# Shaping a minibinder for an AAA family ATPase

Our target is an AAA family ATPase from Pseudomonadota, or possibly one domain of it. The site is mostly helical, with tyrosines and a proline among charged side chains.

Here is the target: MPAATASGGGAMEKLLLLSGASGAGKSSIAKELEDRFQFRRISSSGYLRSYGQSLSAEGEKHQLQELGDRLDDETDFTWIVDEVAAPTVDRAPEQSNWLLDAVRKPRQVLHFRRRFGPHIRHIHLTAPEAVLVQRYNERAKPGDTPYAEVIAHSNEITARSLGRVADHIFDTSALSPADIAQRIMEAWGVEA

And here is our starting binder, 64 residues in three helices: MTKEELKELFKEYLSILGKIILKEKDPKKRKKYRKAHRIIFVYEEDIDEEDVPKILEEVIKALQ

Predicted structure:
């Protein structure tokens, strides 16, 4: 049951939900998919920023997380599907492959599956904690939030647990981004 | 009006609607405002002057 046909004209084939802790490798995998397999990213942060709430870069991240949590409560977690993903896909009917790396809650994943059916695959990226810490620290700039504070935030805690509902889990310390991207394409079948 | 001027104008509309949504206490009104906000957001990156009447008509309908 293709969501593209039901939505009145989209040619969407694949919608990837990509989750994982900070430092798990989401950006590297997303880039591989964008470069090699013509995925386009769906931006939930751009949607949240459109509400016009902006402070410093540090304050903005906190505000966007709080707004996302409020929208989750307001809409029973449907906003990211109904107000971001579906309209974005519908406006670009020639784009076949999409990814979204902003899911943080199992109920968000549930709504994606209900709306898009077999087009959805959820991939969770993980790595040993020592690797996650090392990757975070290598990317951190002076003044960035300490790693311990990042992993204590409720959205980060929930995002780390999303593997429980994922279709596949990949350890990014064990497989290269190129290898993982290839395996992700196989999640929809041999032709993927 | 240039595409850049239209994008800036619609950014301002999005910001105004966002503030209204955050202050609105009636959940039925908030839902209508979020629908209007979503309509504008979808067009904001690739808006042409000729689309503006259609976009505004959709927004007005969403607010009814």
């Amino acid at each position: 049951m293709p969501a593209a046909t039901a939505s009145g004209g989209g040619a969407m084939e694949k919608l990837l939900l990509l989750s994982g802790a900070s430092g798990a490798g989401k950006s590297s995998i997303a880039k591989e998919l964008e470069d090699r397999f013509q995925f386009r990213r769906i931006s939930s942060s751009g949607y949240l920023r459109s509400y016009g709430q902006s402070l410093s870069a540090e304050g903005e991240k906190h505000q966007l997380q709080e707004l996302g949590d409020r929208l989750d409560d307001e809409t029973d977690f449907t906003w990211i599907v109904d107000e971001v993903a579906a309209p974005t896909v519908d406006r670009a009917p020639e784009q076949s492959n999409w990814l979204l790396d902003a899911v943080r809650k199992p109920r968000q994943v549930l709504h994606f599956r209900r709306r898009f059916g077999p087009h959805i695959r959820h991939i969770h990226l993980t790595a040993p904690e020592a690797v996650l810490v090392q990757r975070y620290n290598e990317r951190a700039k002076p003044g960035d939030t300490p790693y311990a504070e990042v992993i204590a935030h409720s959205n980060e805690i929930t995002a780390r647990s999303l593997g429980r509902v994922a279709d596949h889990i990949f350890d990014t310390s064990a497989l290269s981004p190129a290898d993982i991207a290839q395996r992700i394409m196989e999640a929809w079948g041999v032709e993927a | 009006m240039t595409k850049e001027e239209l994008k800036e104008l619609f950014k301002e509309y999005l910001s105004i609607l966002g503030k209204i949504i955050l202050k609105e206490k009636d959940p039925k009104k908030r839902k209508k405002y979020r629908k209007a906000h979503r309509i504008i957001f979808v067009y904001e990156e690739d808006i042409d002057e000729e689309d503006v009447p259609k976009i505004l008509e959709e927004v007005i309908k969403a607010l009814q």

Every structure and binding effect here is a computed, presumably reasonable guess, and none is measured. Each step makes one or more swaps in the best design so far, which we call the template.

## Helix 2 and its surroundings

We begin with Tyr43Phe, and the binder's predicted hold on the target is essentially unchanged. Either ring rests against target Arg91, so the hydroxyl seems to add little. The template keeps its tyrosine.

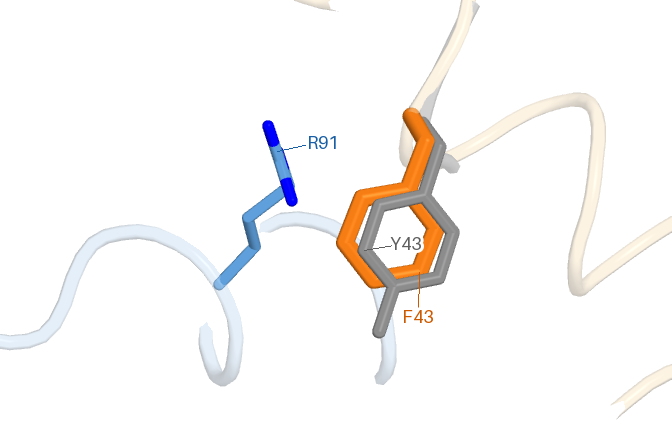
Tyr43Phe, with the old side chain gray, the new one orange and target Arg91 blue. In every panel, a dashed line is a polar contact in that particular model; the text goes by what most predictions agree on, which may be fewer bonds.

In terms of binding, Phe41Asn/Ile47Glu presumably makes the binder inferior to the template. Binder Phe41 lies across target Gly46, Tyr47 and Ser50, while the binder's Ile47 has no lasting contact. The variant cannot be placed reliably. Losing the ring is a plausible cause, but the swaps come together.

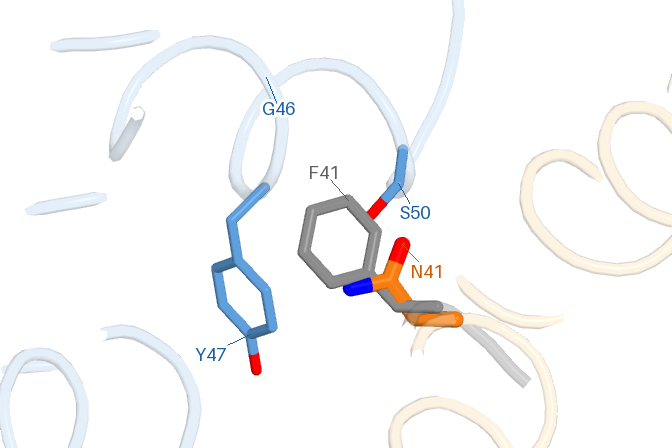
Phe41Asn beside target Gly46, Tyr47 and Ser50.

After Leu14Arg/Phe41Glu/Val42Ala, modelled binding is worse than the template's. Charges replace the nonpolar groups around target Ser50, and the valine touching target Pro87 and Arg91 shrinks. No clear binding arrangement emerges, and we cannot apportion the blame.

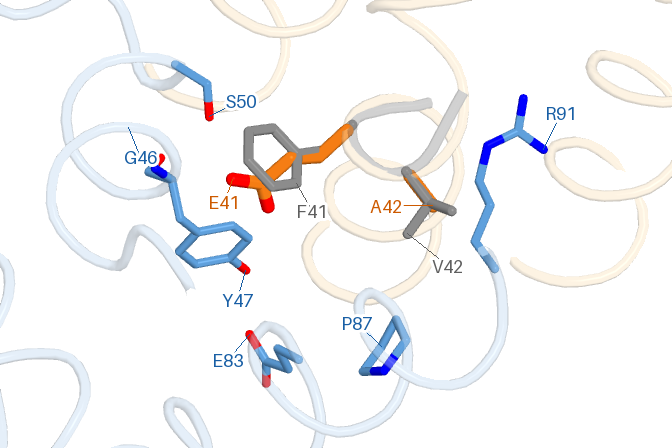
Phe41Glu/Val42Ala laid onto the earlier pose, with target Tyr47, Ser50, Pro87 and Arg91.

The His37Tyr variant brings a predicted loss of affinity. The binder's histidine nestles against target Tyr47 and Tyr51 and hydrogen-bonds to target Ser50. With tyrosine, the complex becomes uncertain, perhaps because the longer side chain cannot fit there and still make that bond.

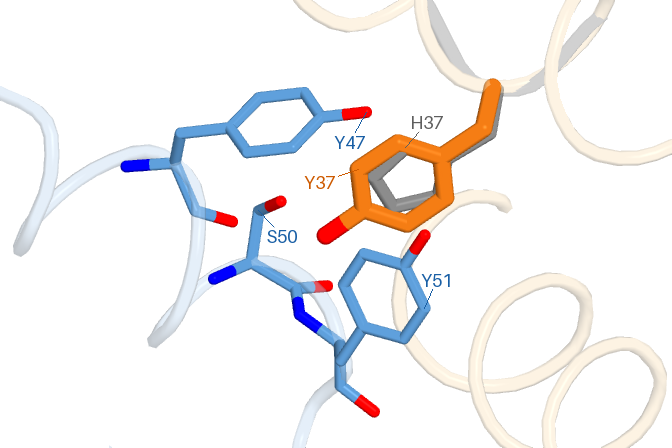
His37Tyr laid onto the earlier pose, with target Tyr47, Ser50 and Tyr51.

Phe41His has no appreciable effect on computed binding. Histidine keeps the contact with target Tyr47 but gives up those with Gly46 and Ser50, suggesting that a ring against that tyrosine matters most. We stay with phenylalanine.

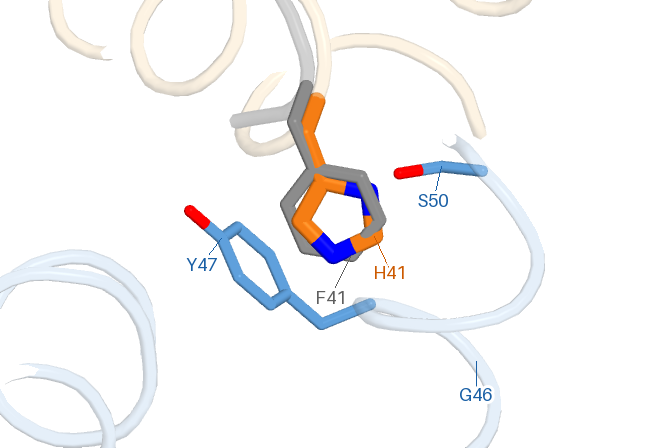
Phe41His beside target Gly46, Tyr47 and Ser50.

## The flanking helices and the loop

The Gly18Phe/Tyr43Glu mutant is expected to bind less avidly than the template. Binder Gly18 only grazes target Tyr51, and binder Tyr43 leans on target Arg91. The mutant finds no convincing position, which could reflect crowding where glycine was, the missing tyrosine ring, or both.

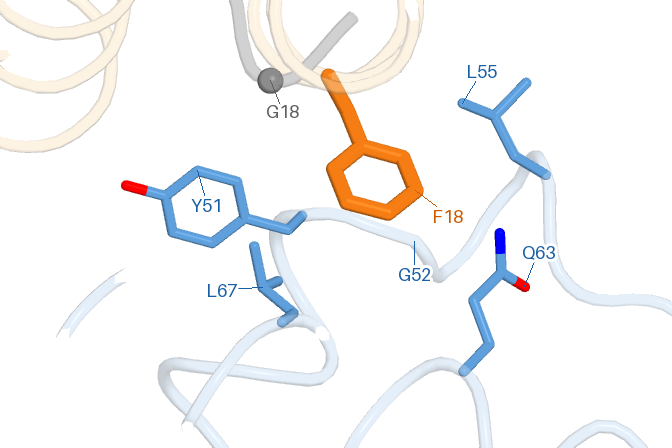
Gly18Phe among target Tyr51, Gly52, Leu55, Gln63 and Leu67.

With Asp46Glu, the predicted hold stays about the same. This binder loop residue hydrogen-bonds to target Arg91 through its backbone both before and after, which may explain why a longer side chain matters little.

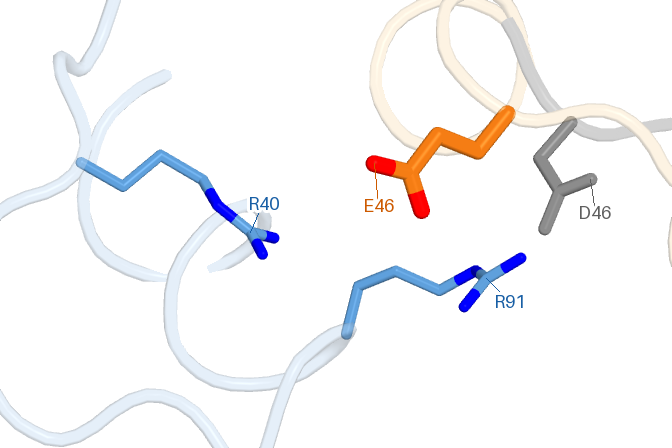
Asp46Glu beside target Arg40 and Arg91.

For binding, Ile40Leu/Ile55Val presumably leaves the binder on par with the template. Neither position makes a persistent target contact in either form. Elsewhere, binder Leu22 stops packing against target Arg70, at no evident cost. Neither swap is kept at this step.

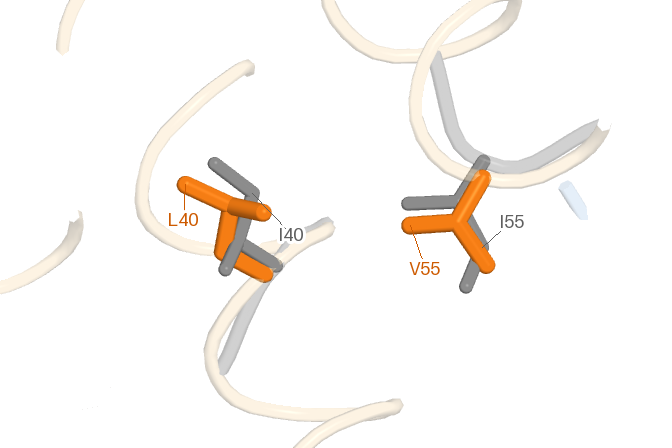
Ile40Leu/Ile55Val, with no target residue near enough to draw.

Binding after Ile21Val/Leu22Phe/Arg30Tyr is predicted to be worse than the template's. Binder Ile21 and Leu22 both meet target Tyr51, the leucine also reaching target Gln53 and Arg70, while binder Arg30 forms a salt bridge with target Glu74. The variant has no dependable placement, and either altered packing or the lost charge could be responsible.

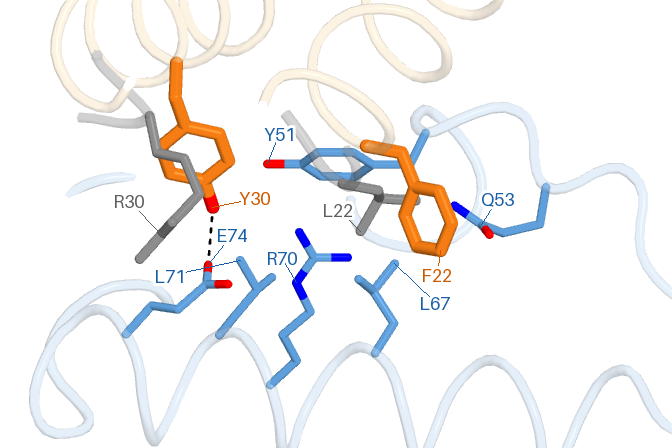
Leu22Phe/Arg30Tyr with target Tyr51, Gln53, Arg70 and Glu74.

## Facing target Glu83, Pro87 and Arg91

The Arg38Met variant brings a large predicted gain in affinity. The binder's arginine lies against target Glu83 and Pro87 without forming a salt bridge, and methionine covers the same residues. Binder Arg34 now also packs against target Glu83, although binder Val42 loses its backbone hydrogen bond to target Arg91. Methionine probably supplies the packing without the cost of stripping water from a charge. This becomes our template.

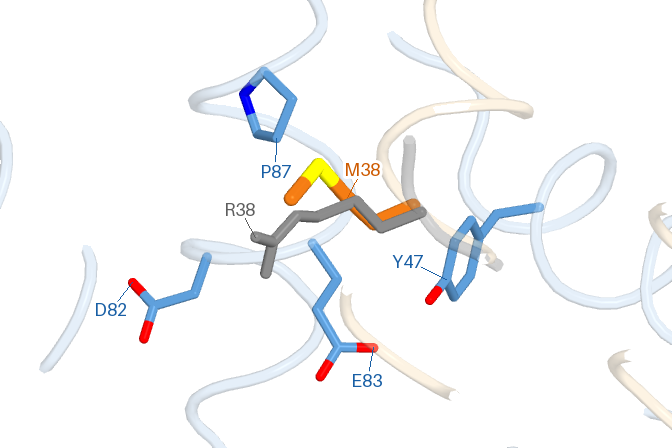
Arg38Met among target Tyr47, Asp82, Glu83 and Pro87.

Ile40Leu/Tyr43Phe is computed to be favorable for binding. Binder position 40 still has no stable contact, and the new phenylalanine merely brushes target Arg91, so the contacts do not explain the gain. Both swaps appeared in neutral steps on the starting design, which hints that context matters. We carry both forward.

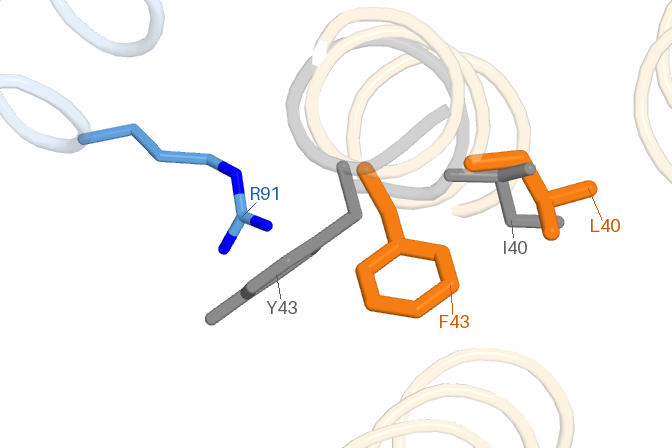
Ile40Leu/Tyr43Phe with target Arg91.

The Met38Tyr/Glu50Lys/Ile55Val mutant is expected to bind more avidly than the template. The new tyrosine retains target Glu83 and Pro87 and also reaches target Tyr47, while binder positions 50 and 55 remain without steady contacts. Elsewhere, binder His37 settles against target Ser50, and binder Asp46 and Asp51 gain salt bridges to target Arg40 and Arg91, respectively. The broader ring may help, but this step does not isolate it. All three swaps enter the template.

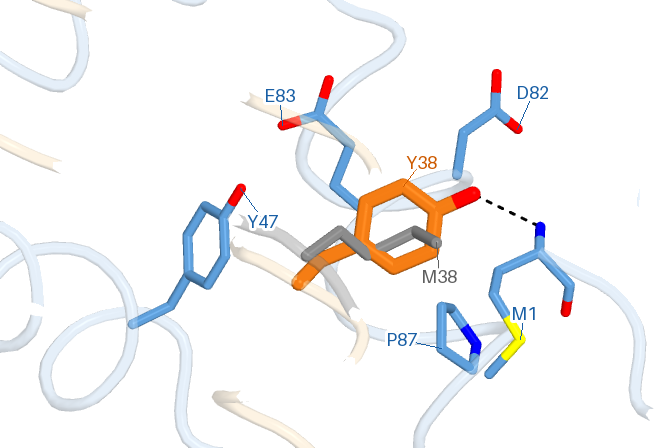
Met38Tyr among target Tyr47, Asp82, Glu83 and Pro87.

## Target Glu74 and the tyrosine patch

With Arg30Tyr, the predicted hold loosens greatly. The binder's arginine both lies against target Glu74 and pairs with its charge, and the tyrosine variant cannot be positioned with confidence. Because this swap comes alone, it points toward that salt bridge as an anchor.

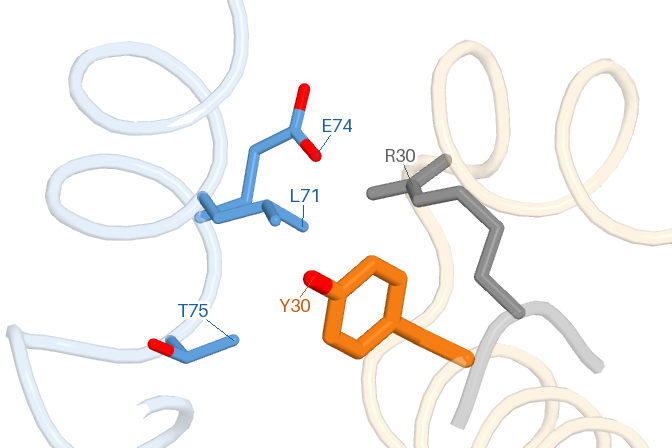
Arg30Tyr beside target Leu71, Glu74 and Thr75.

In binding terms, Lys19Tyr/His37Tyr presumably makes the binder far inferior to the template. Binder Lys19 only skims target Tyr51 and Gln53, whereas the histidine sits against target Tyr47 and Tyr51, hydrogen-bonded to Ser50. The variant's placement is unresolved. His37Tyr is the natural suspect, having fared poorly alone, though its partner may contribute.

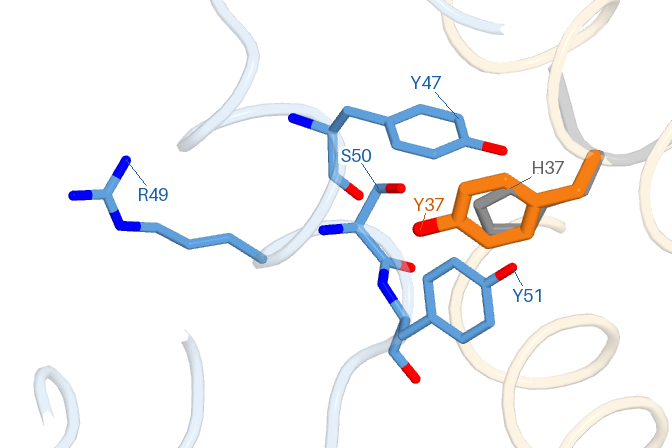
His37Tyr laid onto the earlier pose, with target Tyr47, Arg49, Ser50 and Tyr51.

After Leu14Tyr/Phe41Tyr, modelled binding is far worse than the template's. Binder position 14 still touches target Ser50, and position 41 keeps target Tyr47 while trading Gly46 for Ser50. Binder Lys19 and His37 gain hydrogen bonds to the target backbone, but binder Arg30 and Arg34 lose packing against the target's glutamates. Perhaps the larger side chains shift the binder, making new contacts at the expense of more valuable ones.

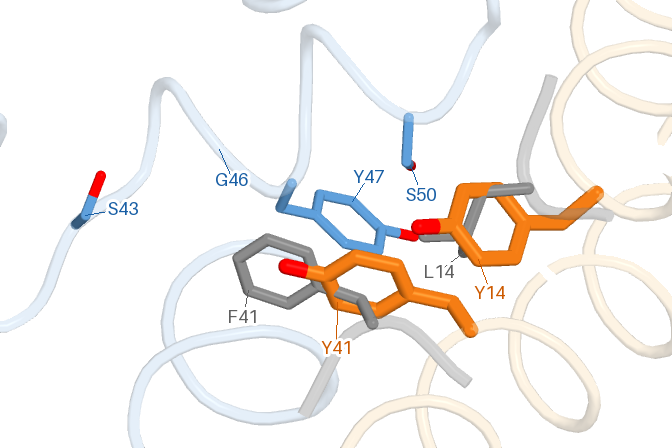
Leu14Tyr/Phe41Tyr with target Ser43, Gly46, Tyr47 and Ser50.

The Phe41Asn variant brings a large predicted loss of affinity. The ring covering target Gly46 and Tyr47 is gone, and no trustworthy complex emerges. Histidine was tolerated earlier, so the likely problem is losing a broad, flat surface more than gaining polarity.

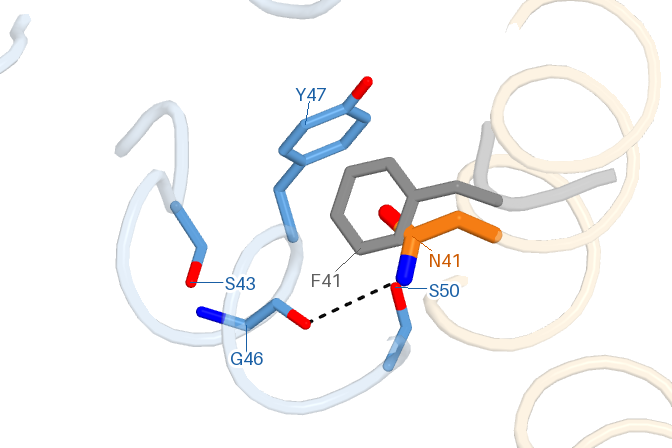
Phe41Asn beside target Ser43, Gly46, Tyr47 and Ser50.

## The charged edges of the site

Arg34Met/His37Tyr/Asp46Lys is computed to be strongly unfavorable for binding. The binder loses the arginine that bridges target Glu74 and Glu83 and the histidine bonded to target Ser50, and a positive charge replaces the partner of target Arg40. With no reliable structure for the complex, any of these could contribute.

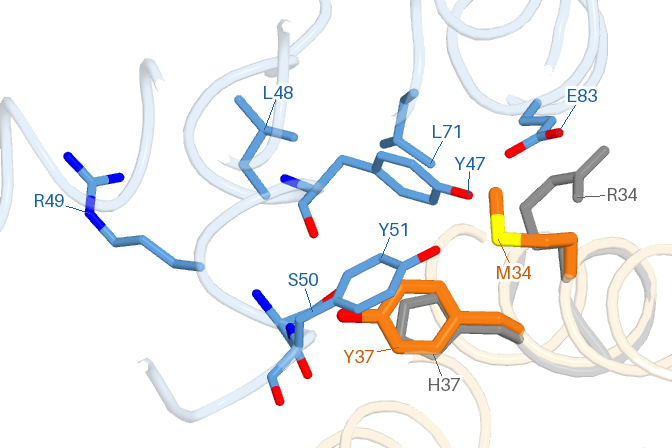
Arg34Met/His37Tyr laid onto the earlier pose, with target Tyr47, Ser50, Tyr51 and Glu83.

The Phe43Leu/Lys54Leu mutant is expected to bind far less avidly than the template. Binder Leu43 makes fuller contact with target Arg91 than phenylalanine does, and binder position 54 has no steady contact either way. Binder Phe41 picks up target Ser50, but binder Arg30 and Arg34 lose packing against target Glu74, and binder Asp46 loses its salt bridge. The harm may be indirect, through how the binder's helices sit together.

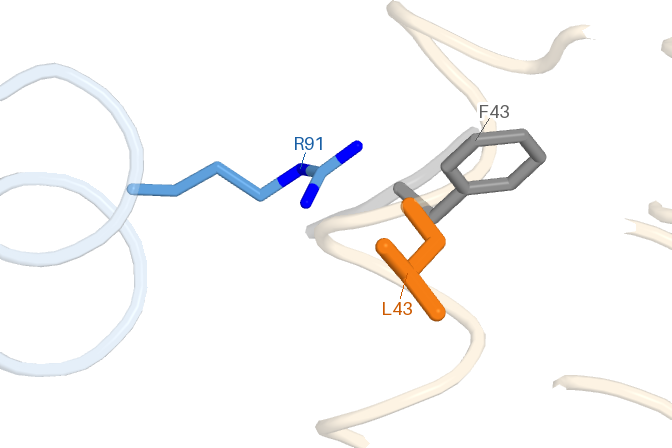
Phe43Leu beside target Arg91.

## The whole interface

The best design is the template made by Met38Tyr/Glu50Lys/Ile55Val. Relative to the start it carries Arg38Tyr/Ile40Leu/Tyr43Phe/Glu50Lys/Ile55Val, and it is predicted to bind far better, with a confidently modelled interface.

Here is its sequence: MTKEELKELFKEYLSILGKIILKEKDPKKRKKYRKAHYILFVFEEDIDEKDVPKVLEEVIKALQ

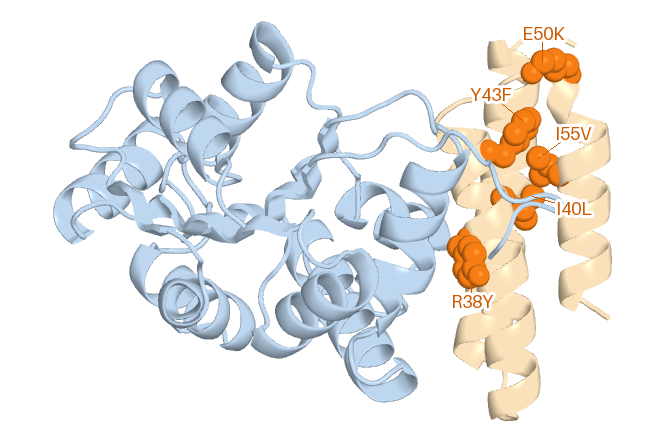
The final complex, with the target pale blue, the binder pale orange and side chains that differ from the start as orange spheres.

So what does this target want? The predictions favor a binder whose second helix carries the interface: Arg30 and Arg34 facing the target's glutamates, His37 bonded to target Ser50, and a compact ring at 41, phenylalanine or perhaps histidine, against target Tyr47. At binder position 38 they favor an uncharged packing side chain over target Pro87. Methionine shows this alone, and tyrosine serves in the best design.

Around that core, the modelled binder uses nonpolar Leu14, Ile21, Leu22 and Val42 for packing, and acidic Asp46 and Asp51 to meet target arginines, though their separate contributions remain unsettled.

The predictions argue against tyrosine at binder positions 30 or 37, asparagine at 41 and arginine at 38. More tentatively, they discourage adding bulk around target Ser50 and Tyr51, or gaining local contacts at the cost of packing around target Glu74.